Substitutions in a minibinder against a DUF3793 family protein

The starting design is a 63-residue minibinder that lays two helices across a largely helical site on its target, a DUF3793 family protein from a Lachnospiraceae bacterium.

Starting design: MEEEESIKERIRKRVKRRFFRVIARFLRRAMRAAEETDDEEEKEFLRRIIIVLLRMLVALLSF

Target: MKDGITEHRSFCNEERYLTSLLAEHGMPVLLHIKPANTIMAYKKYIENSSIFTGGLQKIAEEFDCRVSVLYENDTLLFLMLYQPEKLRTTLKLDKNRRFLCKYGYQSWQDSIDACIHTLSGRYRRYKEQGEGFPHEIGILLGYPIEDVEGFIKNKGENYLFRGCWKVYGNVEEAKEMFEQIRFAREFGRKFLS

Modelled complex:
Amino acid sequence: MKDGITEHRSFCNEERYLTSLLAEHGMPVLLHIKPANTIMAYKKYIENSSIFTGGLQKIAEEFDCRVSVLYENDTLLFLMLYQPEKLRTTLKLDKNRRFLCKYGYQSWQDSIDACIHTLSGRYRRYKEQGEGFPHEIGILLGYPIEDVEGFIKNKGENYLFRGCWKVYGNVEEAKEMFEQIRFAREFGRKFLS
Amino acid sequence: MEEEESIKERIRKRVKRRFFRVIARFLRRAMRAAEETDDEEEKEFLRRIIIVLLRMLVALLSF
Repeated sequence: MKDGITEHRSFCNEERYLTSLLAEHGMPVLLHIKPANTIMAYKKYIENSSIFTGGLQKIAEEFDCRVSVLYENDTLLFLMLYQPEKLRTTLKLDKNRRFLCKYGYQSWQDSIDACIHTLSGRYRRYKEQGEGFPHEIGILLGYPIEDVEGFIKNKGENYLFRGCWKVYGNVEEAKEMFEQIRFAREFGRKFLS
Repeated sequence: MEEEESIKERIRKRVKRRFFRVIARFLRRAMRAAEETDDEEEKEFLRRIIIVLLRMLVALLSF
């Protein structure tokens, strides 16, 4: 016995799903602590992915943030939530630009859209063609380049400390950022609970 | 040990102050936009955003 209540309530559940994703993964970006974060959404909780993404975008804009689709298939909607000013500042750093160029990002490009487009292509090849994961995404997520490089060189082993990411460089600076991110996430959970 | 806890408290106070400033700015902008728009759907959306932002400010004071 399945009635219309289940389908009608899917919109209410979808709104709760959207807000839970923002609280769990979005708050550090919405409150301008991090330049970007990813959100993996599962389509079984989403009736229309374009409307869902549009809702996220509309909310994000009130926090000076944007949403872009990194990858989509029959079951997954993989999104990037980002703060344009912080992300642009991150991408303009010479060390970051040169590092990203090694992975197919154009060395003189300050365009966020172009960087996201390149990342999206790299992630698609990872998901569909068995290529390696685009670990350089860590630069866009605001990880220190030393930690991104260290992760790749050591294949995720021999890190000095682990929090939101594996630390290979300055542990004390990372701990300070981890505390800021932790505060934002705790605030988000407390606020929505 | 005491120094580490003092550093964490300083970071949390700094982040709390920053959140208040950022949320207050979004709130003021949303209030102005809600008064300026002629689109009733946009106005109703902004009213909901204003309520959320106000609740965030109240929650932040006790957090």

The binder's first helix brings V15, F19 and F26 to the interface, and its second brings F45, M56 and L60. Between them they cover a hydrophobic target surface that includes L31, I33, F63, F183, F187 and F191 and is edged with charged residues. Both chains have an F63. All structures and outcomes here come from computation, with none measured by experiment.

1. Problem: Binder S62, late in the second helix, has no lasting contact with the target. Does S62→G reduce the predicted hold? Solution: Yes, greatly, so serine stays. Glycine makes no lasting contact either, and binder F26 leaves target H32. Glycine may loosen the helix end, but the contacts hardly explain so large a loss.

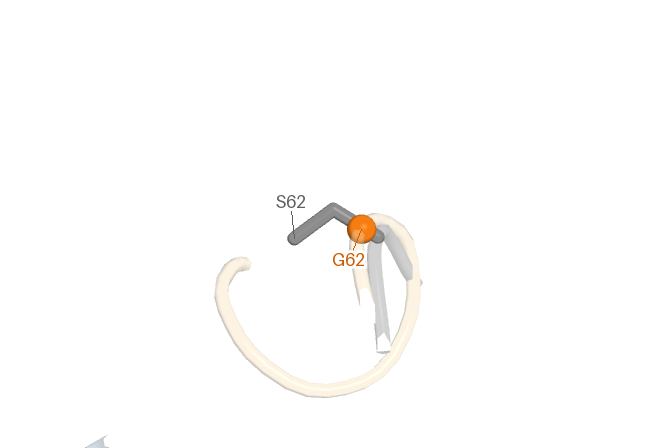
Binder S62→G, with the old side chain gray and the new orange; target residues, blue in close-ups, are too distant to appear here. Each close-up shows one of several predicted models, with close polar atoms joined by dashes; the text counts only contacts that most of the models share.

2. Problem: Binder R12, in the first helix, rests on target F183 and forms a salt bridge with E186. Will R12→N let the binder engage more strongly? Solution: No, predicted engagement is far weaker. Asparagine still meets target F183 but, being short and neutral, loses the salt bridge, which probably accounts for the drop.

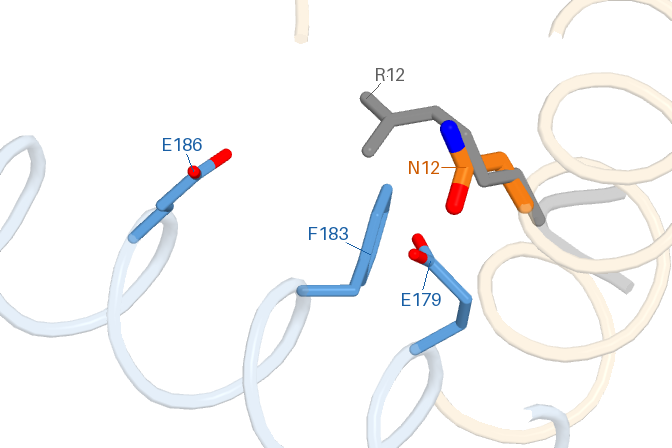
Binder R12→N beside target E179, F183 and E186.

3. Problem: Binder F26, in the first helix, lies against target H32 and F63. Might the F26→Q variant be expected to bind more poorly? Solution: Yes, much poorer binding is expected. Glutamine touches target E62 and F63 and hydrogen-bonds to D64, but binder R12 loses its salt bridge, and binder R29 and F45 lose contacts with target E62. A new hydrogen bond apparently cannot replace aromatic packing.

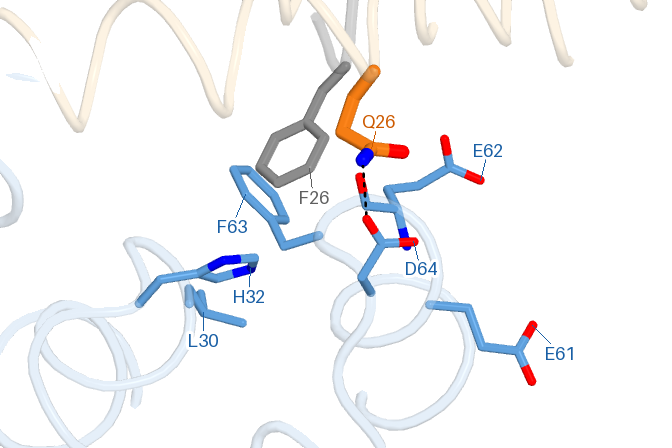
Binder F26→Q among target H32, E62, F63 and D64.

4. Problem: Binder R10, in the first helix, has no regular partner on the target. Does R10→N loosen the hold? Solution: No, the predicted hold is about the same, and the substitution is not kept. Asparagine also finds no partner, which likely explains the tolerance, although binder I23 gains contact with target F187.

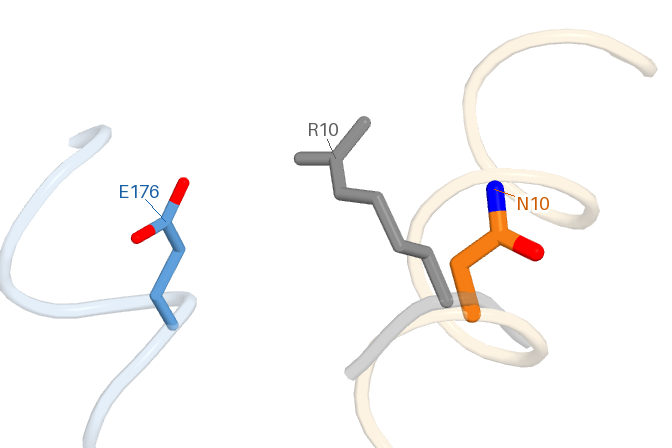
Binder R10→N near target E176.

5. Problem: Binder V15, in the first helix, nestles against target Q180 and F183. Will V15→H strengthen engagement? Solution: No, the prediction is far worse. The variant cannot be placed reliably on the target, so its contacts are unknown. Histidine may be too large and polar for the space valine fills.

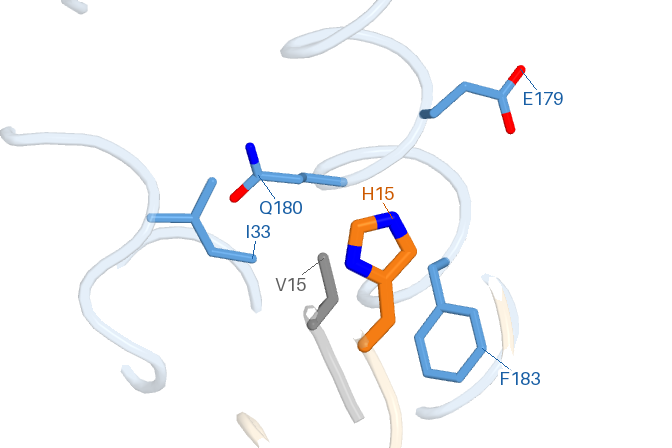
Binder V15→H with target I33, E179, Q180 and F183.

6. Problem: Binder F45, in the second helix, leans on target K58 and E62. Might F45→D be expected to impair binding? Solution: Yes, far poorer binding is expected, and no dependable bound arrangement emerges. Plausibly, aspartate gives up the ring's broad surface while bringing a negative charge near target E62.

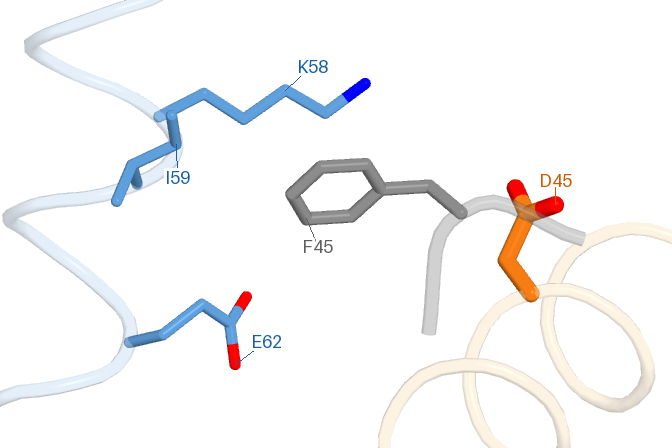
Binder F45→D with target K58, I59 and E62.

7. Problem: The binder's own F63, at its tail, touches target F183, E186, F187 and K190. Does F63→M reduce the hold? Solution: No, the predicted hold becomes firmer, making this the best design so far. Methionine keeps those partners. Binder I23 and A59 now reach target F187, and A59 also meets target K190, while binder F26 leaves target H32. A flexible hydrophobic side chain may let its neighbors settle closer.

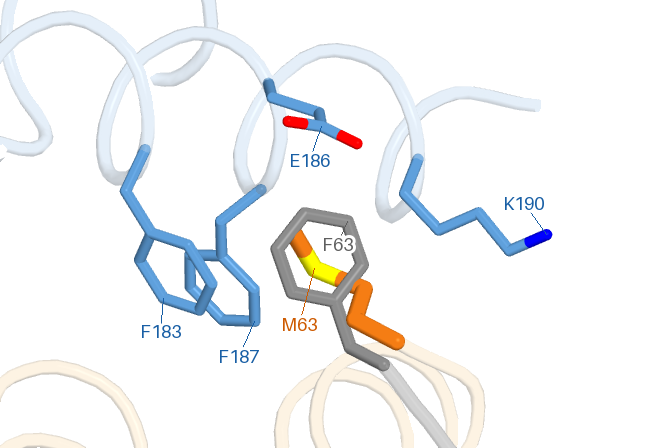
Binder F63→M against target F183, E186, F187 and K190.

8. Problem: In the first helix of the design carrying M63, F19 sits among target L31, I33, F183, A184 and F187, and binder V22 touches target L31. Will F19→Y with V22→W let the binder engage more strongly? Solution: No, predicted engagement is far weaker, and the binder's placement is uncertain. A buried hydroxyl or a bulky tryptophan could be responsible, but their effects cannot be separated.

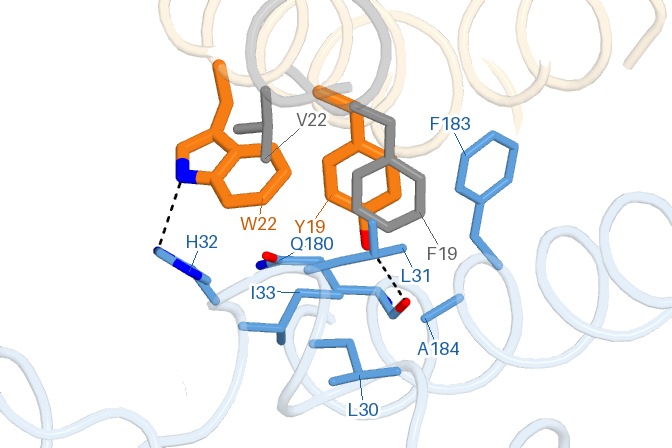
Binder F19→Y and V22→W near target L31, H32, I33, F183 and A184.

9. Problem: Binder R12 now touches target E179 and F183 and pairs with E186, while binder F45 meets target K58 and E62. Might R12→N with F45→Q bind more poorly? Solution: Yes, much poorer binding is expected. Asparagine keeps target F183 and hydrogen-bonds to R182, glutamine only grazes target K58, and binder F26 gains target D64. These additions seem unable to offset the missing salt bridge and ring, though glutamine's share is unclear.

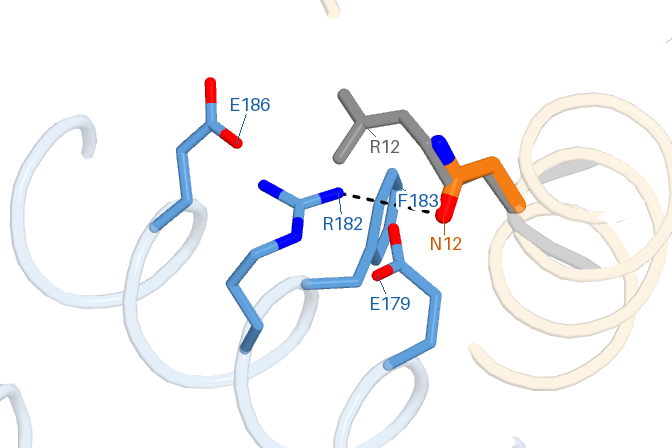
Binder R12→N with target E179, R182, F183 and E186.

10. Problem: Binder A30, in the first helix, makes no sustained target contact. Does A30→H weaken the hold? Solution: Yes, the predicted hold is greatly reduced. Histidine presses against target E62 and hydrogen-bonds to it, but binder V52 and A59 part from target F191 and F187, respectively. The added bulk may shift the second helix.

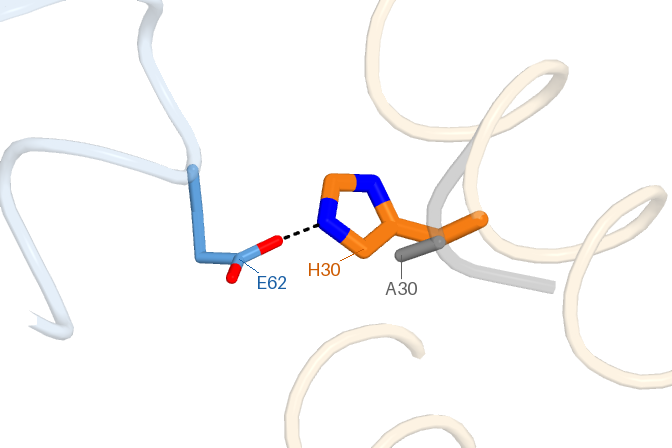
Binder A30→H beside target E62.

11. Problem: Binder F19 occupies the hydrophobic patch of target L31, I33, F183, A184 and F187. Will F19→L engage it more strongly? Solution: No, modelled engagement is far weaker. Leucine retains target L31, I33 and F183 but misses A184 and F187, suggesting that this position needs the ring's reach as well as its hydrophobicity.

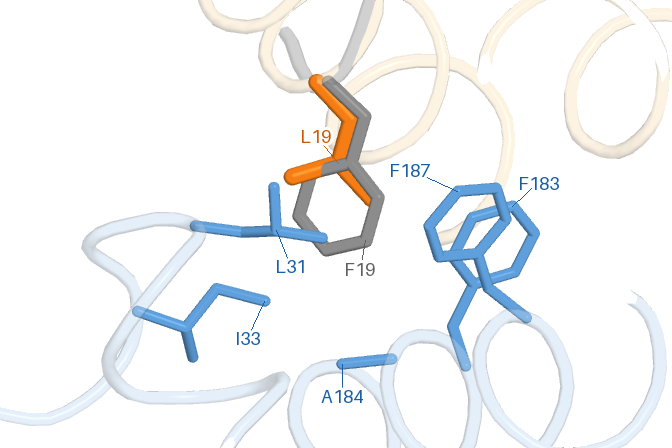
Binder F19→L among target L31, I33, F183, A184 and F187.

12. Problem: In the binder's first helix, I7 has no consistent target contact and V22 touches target L31. Might I7→R with V22→M be expected to bind more poorly? Solution: No, it is predicted to bind better, and both substitutions join M63 in the best design so far. Methionine spans target L31 and H32, while arginine brushes target E172. Binder E4 also comes near the like-charged target E172, and binder A59 loses target F187. Methionine's length and arginine's positive charge could each help, but neither is tested alone.

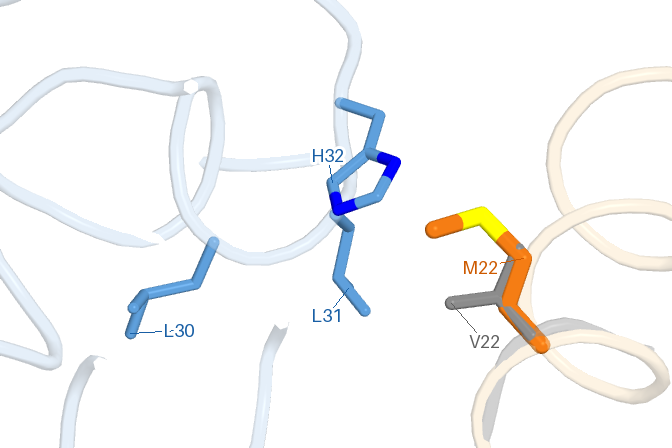
Binder V22→M beside target L30, L31 and H32.

13. Problem: In the second helix, binder V52 touches target F191, and binder M56 meets target M27, F63, F187 and F191. Does V52→F with M56→L reduce the hold? Solution: No, the predicted hold is essentially unaffected, and neither is kept. Leucine preserves methionine's partners, and phenylalanine adds target F63. Binder I49 gains target I59 and binder A59 regains target F187, but binder F45 loses target I59 and E62. Gains and losses may cancel.

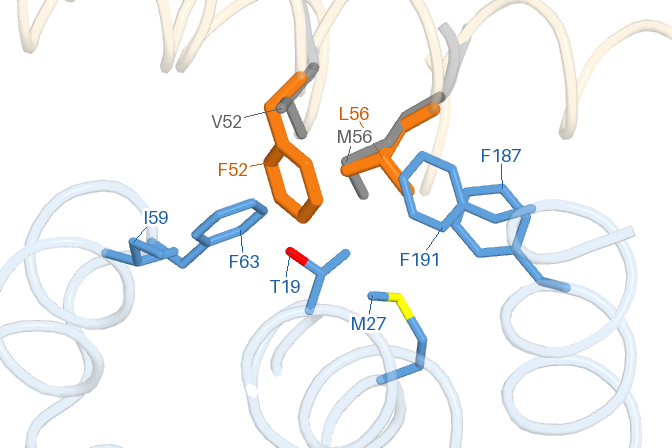
Binder V52→F and M56→L with target M27, I59, F63, F187 and F191.

14. Problem: Binder F26 now rests on target F63. Will F26→H make engagement stronger? Solution: No, it is predicted to be far weaker. Histidine only skims target E62 and D64. Binder R29 loses its hydrogen bond to the target E62 backbone, and binder F19 and F45 lose target F187 and I59, respectively. As with glutamine, a polar replacement seems to unsettle the wider interface.

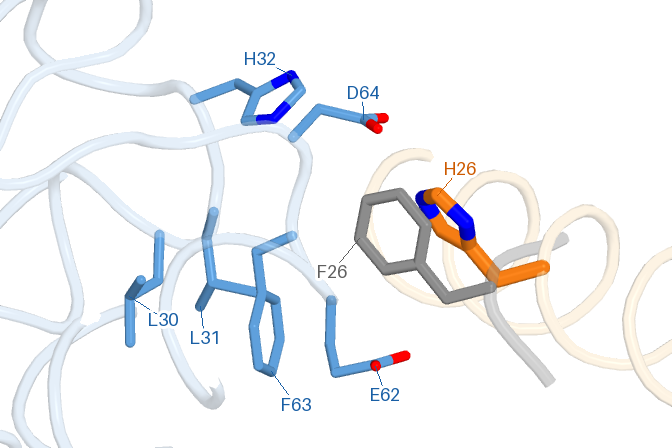
Binder F26→H near target H32, E62, F63 and D64.

15. Problem: In the second helix, binder R48 just brushes target E15, as binder S62 now does target K190. Might R48→F with S62→G bind more poorly? Solution: No, similar binding is expected, and the pair is not adopted. Phenylalanine settles on target I59, and glycine stays in slight contact with target K190. The contacts do not explain why glycine is tolerated here yet costly in the starting design.

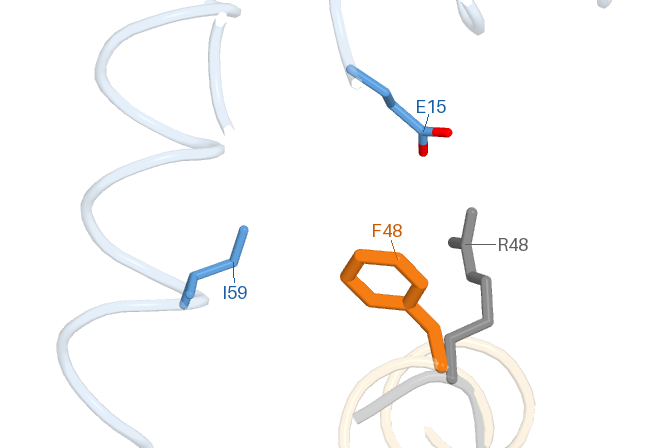
Binder R48→F with target E15 and I59.

16. Problem: Binder R48 makes only glancing contact with target E15. Does R48→F alone reduce the hold? Solution: No, the predicted hold is about the same, so arginine stays. Phenylalanine again meets target I59, perhaps too peripherally to matter. This suggests that it is not masking a large glycine penalty in the previous variant.

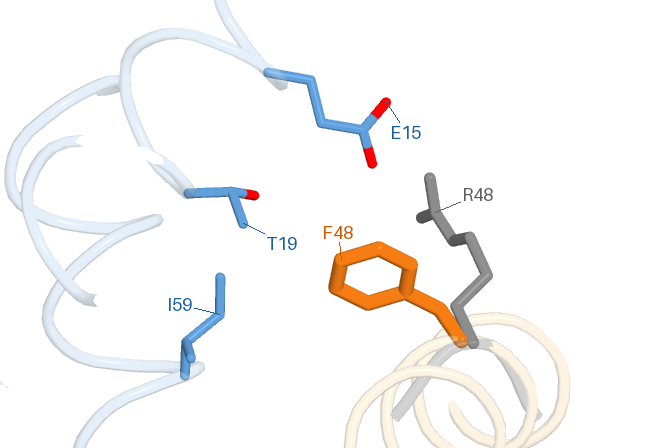
Binder R48→F near target E15, T19 and I59.

The best design overall is variant 12, which carries I7→R, V22→M and F63→M. Its interface is modelled with confidence, and it is predicted to bind far better than the starting design.

Final design: MEEEESRKERIRKRVKRRFFRMIARFLRRAMRAAEETDDEEEKEFLRRIIIVLLRMLVALLSM

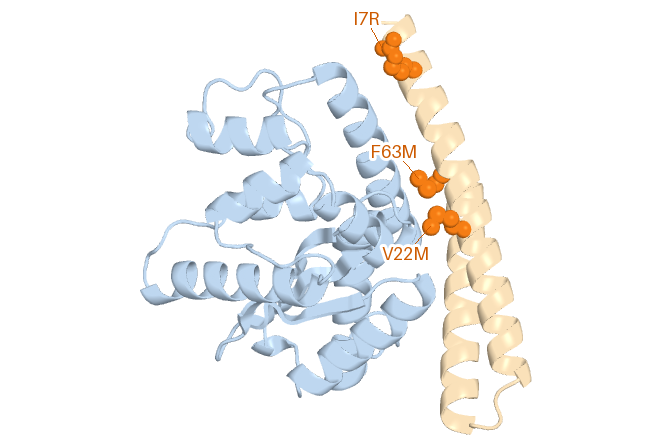
The final complex, with the target pale blue, the binder pale orange and the side chains from I7→R, V22→M and F63→M as orange spheres.

Against this target, the predictions favor a closely fitted hydrophobic face: phenylalanine at binder position 19 for the patch around target L31 and F183, phenylalanine at binder 26 against target F63, and compact valine at binder 15. At the edges they favor binder R12 paired with target E186, and binder F45 along target K58 and E62. Flexible methionine suits binder position 63, and methionine at 22 is favored together with arginine at 7. Binder positions 52 and 56 accept another hydrophobic pairing, while 10 and 48 tolerate the changes tried.

The predictions argue against polar replacements at binder 15, 26 and 45, leucine at 19, histidine at 30, and enlarging 19 and 22 together. Glycine at 62 is a risk that depends on context. Above all, they favor preserving the packing and the R12 salt bridge over gaining an isolated hydrogen bond.